A phenylalanine sits on one of the helices of the target, a bacterial HTH-like domain-containing protein, and offers a broad aromatic face to an approaching binder. The site around it combines largely nonpolar helical surfaces with a short strand near the C terminus. The binder is a nanobody (VHH). All structures and outcomes described here are computed, and none has been measured.

Target sequence: MIEEIRKAVHDAAQGNQKIAMFHFQVLKNAAALESVDPESFCREIGVPATYKTEFRKMLSLARIIRQQGARLV

Starting nanobody: ELQLVESGGGLVQAGGSLTVSCAASGFTFSDYHLGWSRQAPGKERELVAMIFVEGAKLYADTVEGRFTISRDNAKNTLYLQMNSLKPEDTAMYYCVAGPPPDLGIIIGRYSYWGQGTQVTVSG

A model of the two together, with the target as the first chain:
């Protein structure tokens, strides 16, 4: 999981889509990432610590998606 | 000028199928998160389906397994194939779009949307 996320985020950096891919990967994997420390995650992915805020935002959005009765496929 | 135009709505019997389409002008669909929202009379708008720029799909639980969102980037056209239609699916269906990294489309904050196409399911 972590290695796949790291690869996807860094492959997207060439297209100026790094943050968009980071958002998508955290949403996609939110159930598994819910207990993960944001700073540790950003370090393992190899993104700046400022991404901690985006990590938390995406986990919150994942909860909203579940609450409104929707799911990623 | 950025425009989204929905079409393909109509009257269909319960259990039937219908495909609605959305044509875009003034922007390239492949650069946007895209979706379908619907609003029944007297009800709040709800997101029905979304396709991310990255190709993943999100569906409301009420339509999952029955509806399929898809896009044709060469034609700048978004589709919603609706099968096993129920009277509860009766609504105005809107094509919606948002540019990444904006995910407002998920929570009903659309950057762009069309005038809608009416789908009426009689049972």
């Amino acid at each position: 999981m972590i290695e796949e996320i790291r690869k996807a985020v860094h492959d997207a950096a060439q297209g100026n889509q790094k943050i968009a891919m980071f958002h998508f990967q955290v949403l996609k994997n939110a159930a598994a990432l819910e207990s993960v420390d944001p700073e540790s995650f950003c370090r393992e992915i190899g993104v700046p610590a400022t991404y901690k805020t985006e990590f938390r935002k995406m986990l919150s959005l994942a909860r909203i998606i579940r609450q409104q009765g929707a799911r990623l496929v | 000028e950025l425009q989204l135009v929905e079409s393909g709505g109509g009257l269909v019997q319960a259990g039937g199928s219908l495909t609605v389409s959305c044509a875009a002008s003034g922007f390239t669909f492949s650069d946007y998160h895209l979706g379908w929202s619907r609003q029944a009379p007297g009800k709040e708008r709800e997101l029905v389906a979304m396709i991310f720029v990255e190709g993943a799909k999100l569906y409301a639980d009420t339509v999952e397994g029955r509806f399929t969102i898809s896009r044709d980037n060469a034609k700048n056209t978004l589709y919603l194939q609706m099968n096993s239609l129920k009277p509860e699916d009766t609504a105005m269906y809107y094509c919606v779009a948002g540019p990444p990294p904006d995910l407002g489309i998920i929570i009903g904050r659309y950057s762009y949307w069309g005038q809608g196409t009416q789908v009426t399911v009689s049972g």

Residues are numbered sequentially along each chain, not by an antibody scheme. Each design is made from, and compared with, the current lead, which at first is the starting nanobody.

The first design combines K57G in CDR2 with L103D in CDR3 and is predicted to destabilize the complex greatly. In the lead, binder K57 forms a backbone hydrogen bond with target V73, while L103 rests against target H23, M58 and L61. The variant cannot be placed reliably. Glycine could still make a backbone bond, so a charge on this mostly nonpolar patch is the likelier cause, although the mutations are not tested separately.

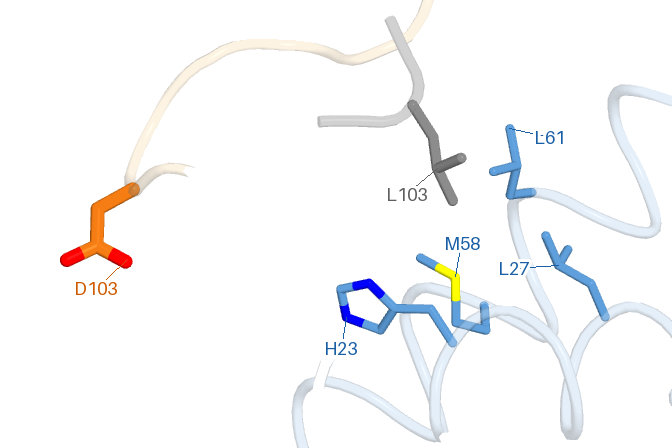
L103D laid onto the earlier design's pose, with the old side chain in gray, the new one in orange, and target H23, L27, M58 and L61 in blue. Each close-up shows one of several predicted models, with close polar atoms joined by dashes; the description keeps to bonds found in a majority of the models.

With P101V in CDR3, the nanobody is less likely to bind, by the model. The proline lies against target I19 and A20, whereas the position of the valine is uncertain. Keeping a nonpolar side chain of similar size is apparently not enough here.

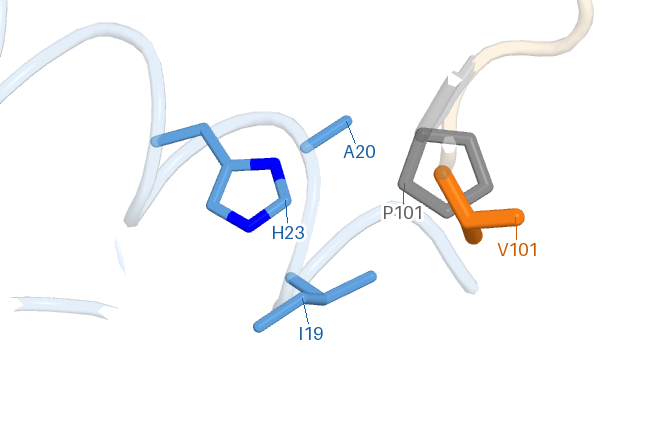
P101V beside target I19, A20 and H23.

Y59H in CDR2 leaves the predicted stability of the complex about the same. Like tyrosine, histidine makes a backbone hydrogen bond with target R71 and leans on target V73. Either ring seems adequate for these contacts, and the current lead keeps its tyrosine.

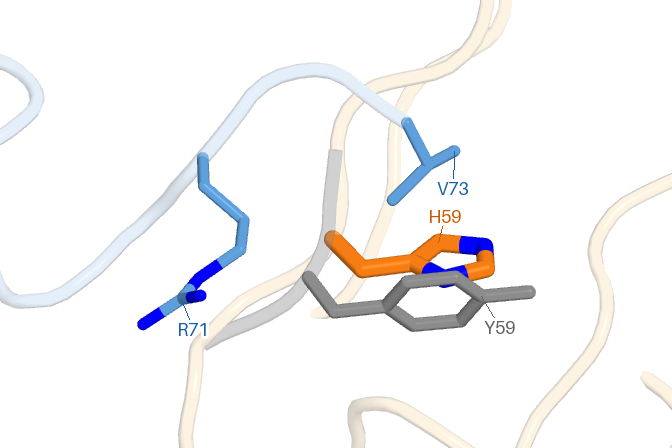
Y59H with target R71 and V73.

Two CDR3 mutations, P101L and L103P, together make binding far less likely, by the model. The original residues span target I19 and A20 on one side and H23, M58 and L61 on the other, and no dependable arrangement emerges for their replacements. Moving a proline along the loop may reshape it while also removing the reach of L103.

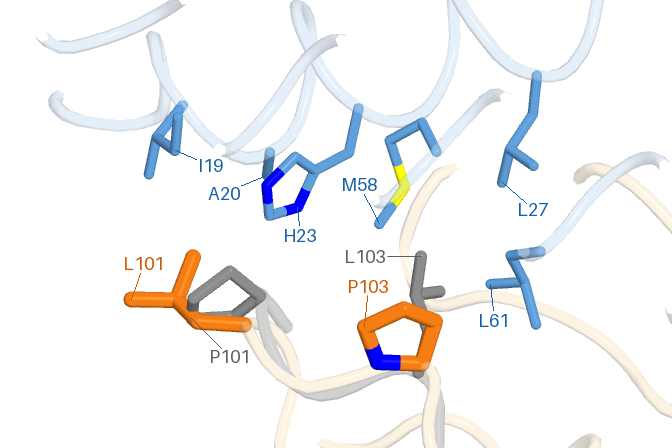
L103P and P101L among target I19, A20, H23, L27, M58 and L61.

I106L, further along CDR3, is predicted to destabilize the complex. The isoleucine fits against target L61 and I65, but the contacts of the leucine are unresolved. Because the two are isomers, the result suggests that the position of the branch matters more than bulk.

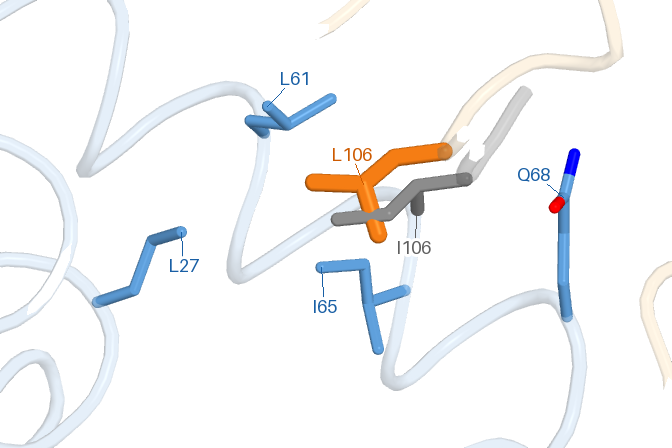
I106L facing target L27, L61, I65 and Q68.

Pairing K57R with I106L gives a design that the model finds less likely to bind. Neither the backbone bond to target V73 nor the packing against target L61 and I65 can be confirmed. Arginine preserves the positive charge and shows no sign of offsetting I106L.

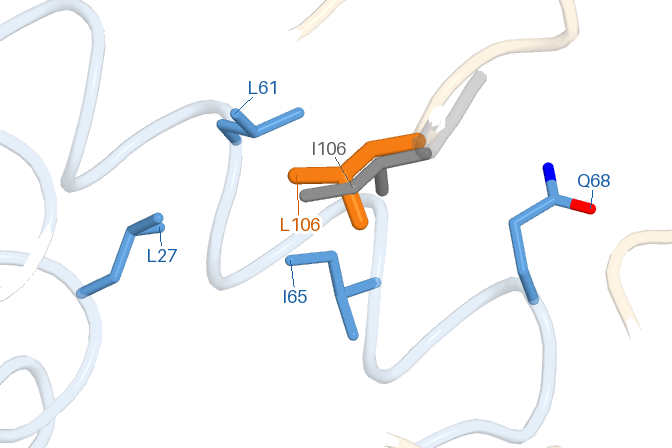
The I106L mutation of this pair, with target L27, L61, I65 and Q68.

P101L alone is expected to destabilize the complex. The proline's contacts with target I19 and A20 give way to an uncertain structure, as they do with valine. The loss is smaller than for P101L with L103P, which implies that L103P adds a cost of its own.

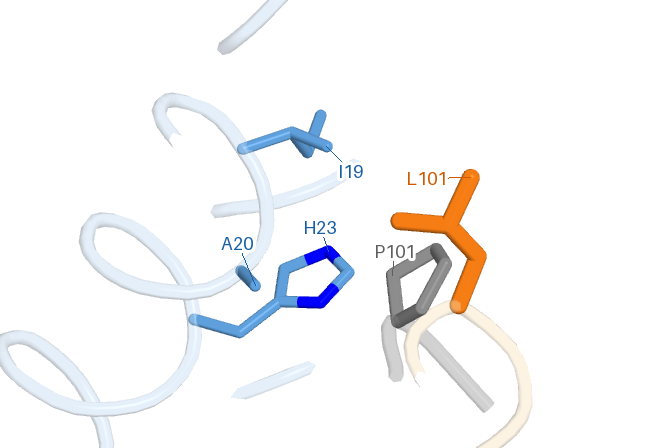
P101L near target I19, A20 and H23.

For Y59P, the prediction is a less stable complex. The tyrosine pairs with the backbone of target R71 and covers target V73, while the variant has no trustworthy placement. Unlike tyrosine and histidine, proline lacks both a backbone NH and an aromatic ring, so it probably suits this strand pairing poorly.

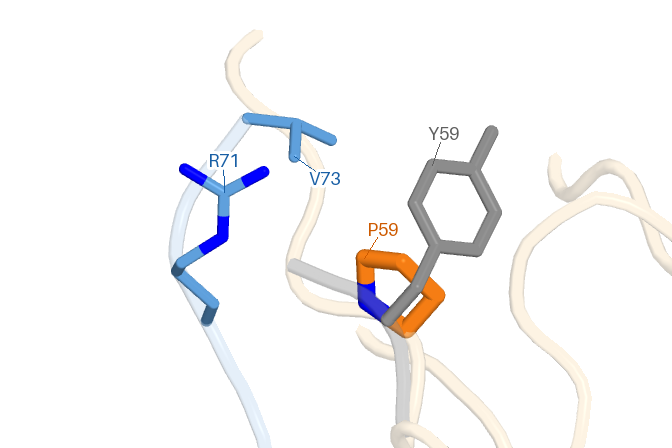
Y59P alongside target R71 and V73.

A design carrying P101L and I107T, both in CDR3, is less likely to bind, by the model. In the lead, P101 meets target I19 and A20, and I107 only grazes target L61 and I64. The new contacts cannot be assigned. The outcome resembles that of P101L alone, so it says little about the threonine.

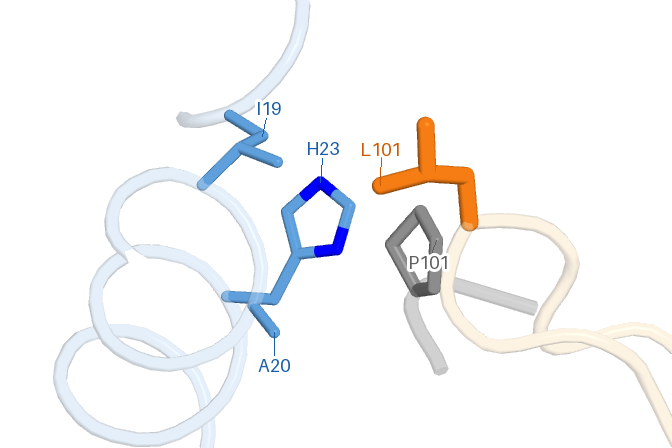
The P101L mutation of this pair, with target I19, A20 and H23.

F52L in CDR2 is predicted to destabilize the complex severely. The binder's ring touches target F24, L27 and L72, bridging a helix and the terminal strand. The model finds no clear fit for the leucine variant, plausibly because a smaller side chain without a flat face cannot cover the same span.

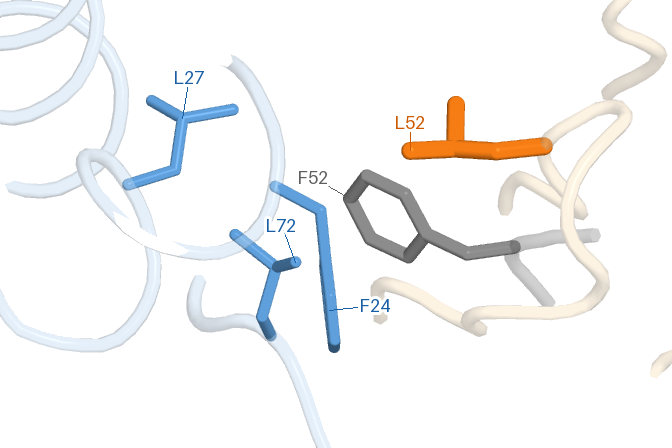
F52L amid target F24, L27 and L72.

P101D is predicted to stabilize the complex, and this design becomes the current lead. Where proline presses on target I19 and A20, aspartate only brushes target I19 and H23. Elsewhere, binder V53 gains contact with target Q17, and binder F52 loses contact with target F24. These changes do not readily explain the gain. Set beside valine and leucine, the result suggests that this loop position prefers a small polar residue to a hydrophobic one.

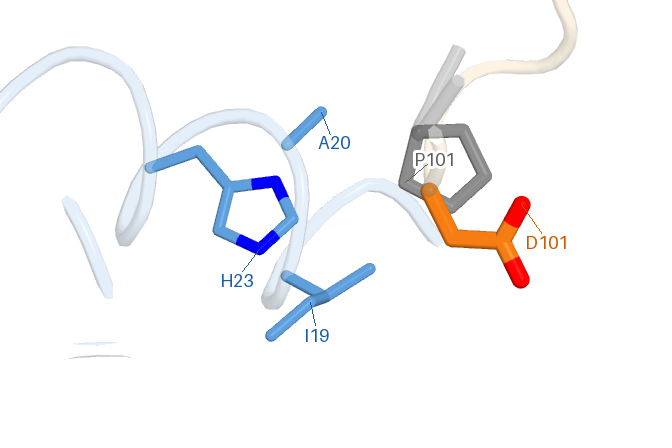
P101D next to target I19, A20 and H23.

Adding Y59F and L103S to this lead makes it much less likely to bind, by the model. The contacts of Y59 with target R71 and V73, and of L103 with target H23, M58 and L61, can no longer be traced. Phenylalanine retains a ring and a backbone NH, so suspicion falls on the small, polar serine, though this design does not isolate it.

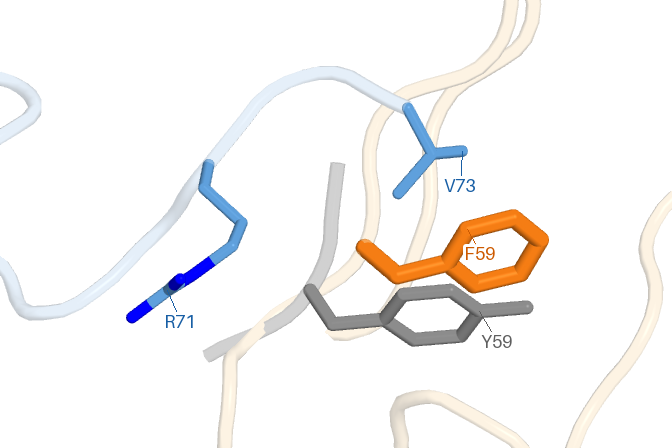
The Y59F mutation of this pair, with target R71 and V73.

V53Y and L58Q, both in CDR2, are together predicted to destabilize the complex greatly. In the lead, V53 touches target Q17, and L58 nestles among target I65, A70 and L72. The variant's binding geometry is unclear. A polar amide could be costly in that nonpolar cluster, the tyrosine could crowd its neighbors, or both effects could apply.

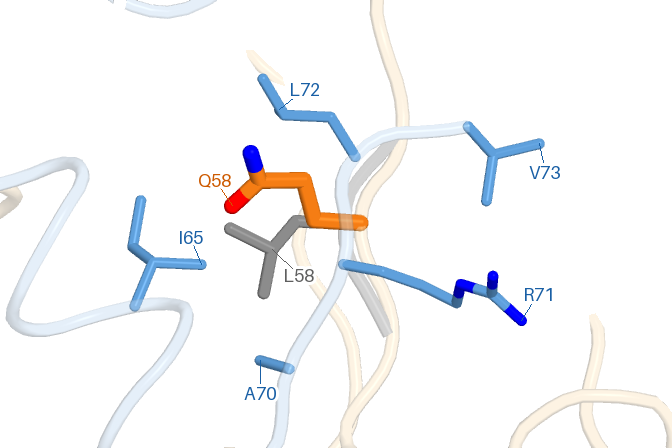
L58Q laid onto the earlier design's pose, with target I65, A70, R71, L72 and V73.

With E54Q and A56G in CDR2, the nanobody is more likely to bind, by the model, and both mutations pass into the current lead. Beforehand, E54 lies against target M21 and F24, and A56 against F24. Afterward, Q54 keeps only M21, G56 is scarcely in contact with F24, and binder F52 regains its packing against that ring. Removing a charge from a nonpolar surface may help, as may the room or flexibility that glycine provides, but neither mutation can take the credit alone.

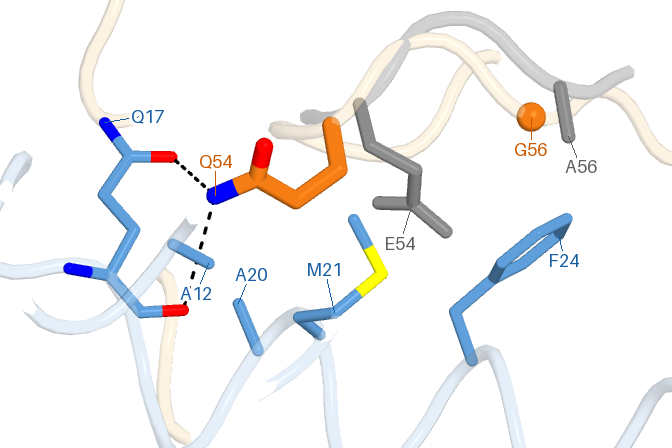
E54Q and A56G with target A12, Q17, A20, M21 and F24.

The CDR2 pair F52D and V53T yields a far less stable predicted complex. The lead sets F52 against target F24 and L27, and V53 against target Q17, whereas the variant settles into no reliable position. Exchanging a ring for a carboxylate on a hydrophobic surface is the likely problem, in keeping with F52L, although the threonine may contribute.

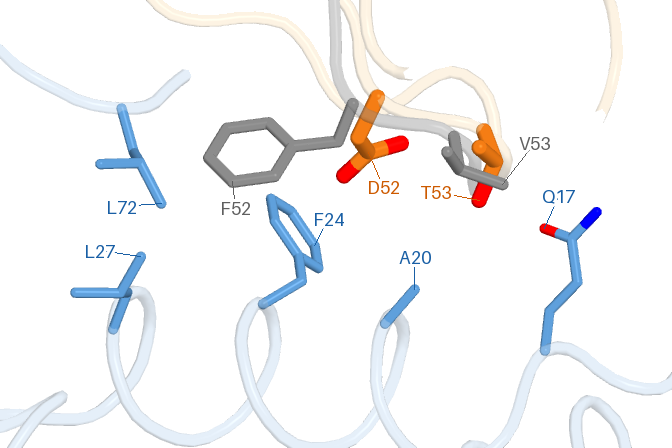
F52D and V53T laid onto the earlier design's pose, with target Q17, A20, F24, L27 and L72.

H33W in CDR1, combined with D101M in CDR3, leaves the design far less likely to bind, by the model. The old residues make only glancing contacts, H33 with target A20 and D101 with target I19 and H23. The tryptophan instead reaches target L61, and the methionine meets the target's own K57 and M58. These partners lie on a different helical stretch, which suggests that the added bulk shifts the nanobody into a less favorable orientation.

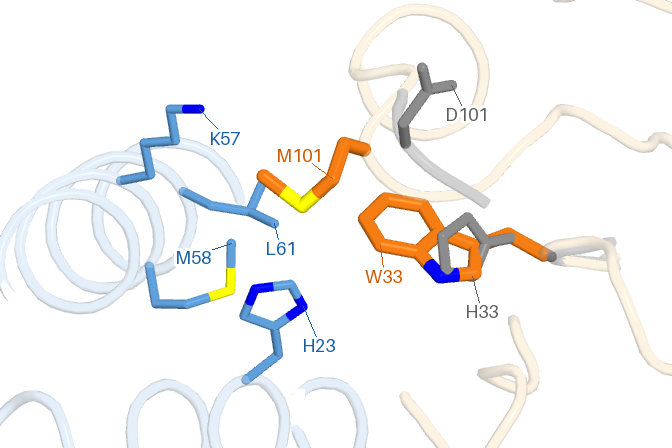
D101M and H33W, with the old binder laid onto the new pose, beside target H23, K57, M58 and L61.

I106Y is predicted to destabilize the complex. In the current lead, the isoleucine contacts target L61 and I65 and makes a backbone hydrogen bond to target Q68. Tyrosine keeps the packing and extends to target L27, but loses the hydrogen bond. Binder I107 now bonds to Q68 and rests on target I64, and framework E64 forms a salt bridge with target R71. However, binder F52 loses target L27 and binder L103 loses target L61, so the larger ring may win its contacts by displacing more valuable ones.

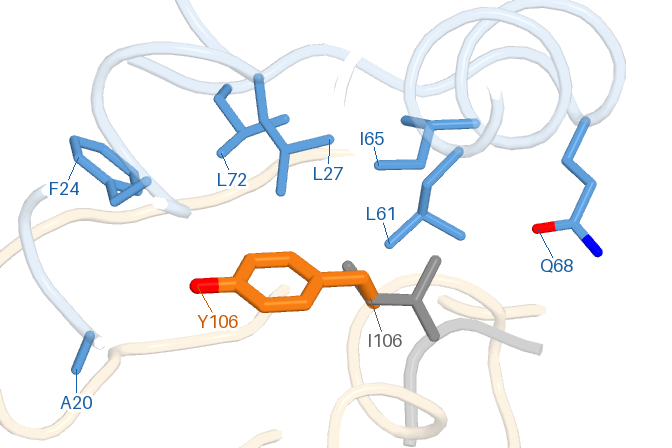
I106Y surrounded by target A20, F24, L27, L61, I65, Q68 and L72.

Q54V in CDR2 is predicted to stabilize the complex and is carried forward. Glutamine lies against target M21 alone, whereas valine engages target Q17, A20, M21 and F24. A compact, branched, nonpolar side chain appears to fit this helical face better than the longer, polar glutamine or glutamate.

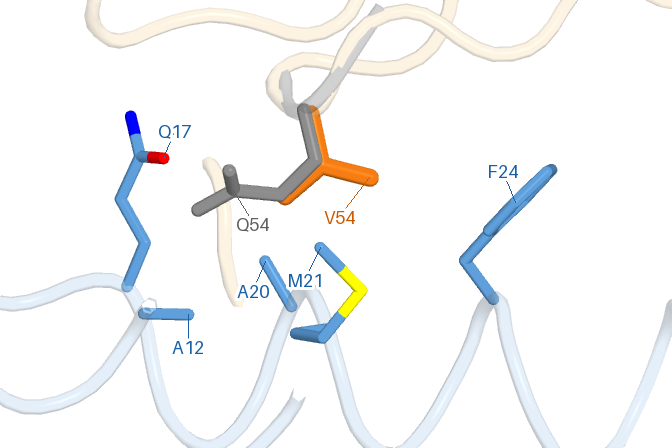
Q54V with target A12, Q17, A20, M21 and F24.

This design is the best overall. It differs from the starting nanobody by E54V, A56G and P101D and is, by the model, far more likely to bind, with a confidently predicted interface.

Final nanobody: ELQLVESGGGLVQAGGSLTVSCAASGFTFSDYHLGWSRQAPGKERELVAMIFVVGGKLYADTVEGRFTISRDNAKNTLYLQMNSLKPEDTAMYYCVAGPPDDLGIIIGRYSYWGQGTQVTVSG

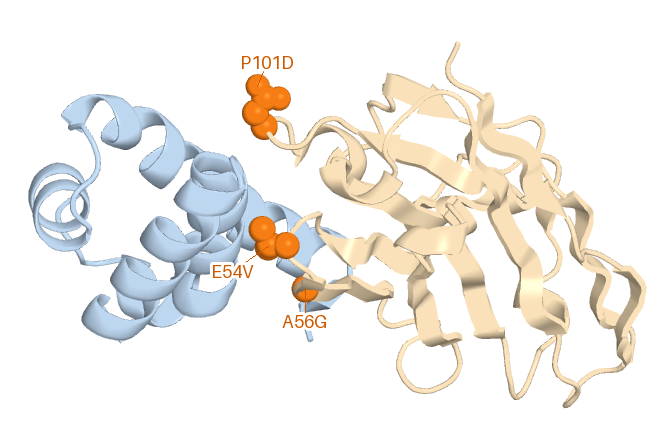
The whole final complex, with the target in pale blue, the binder in pale orange, and side chains that differ from the start as orange spheres.

Against this target, the predictions favor a binder that pairs with the terminal strand while covering the helices with closely fitting nonpolar side chains. Binder K57, Y59 and framework D61 make backbone hydrogen bonds to target V73, R71 and G69, respectively, and D61 adds a salt bridge to R71. Position 59 accepts tyrosine or histidine. In CDR2, the favored residues are an aromatic F52 and a compact V54 around target F24, with L58 against target I65, A70 and L72. G56 accompanies them, although its separate contribution is unknown. In CDR3, L103 and the beta-branched I106 cover the surface around target L61, while position 101 does best as an aspartate that makes little contact.

The predictions disfavor proline at 59, loss of the ring at 52, valine or leucine at 101, and leucine or tyrosine at 106. On the weaker evidence of paired mutations, they also argue against polar residues at 58 or 103, proline at 103, and added bulk at 33 and 101 together.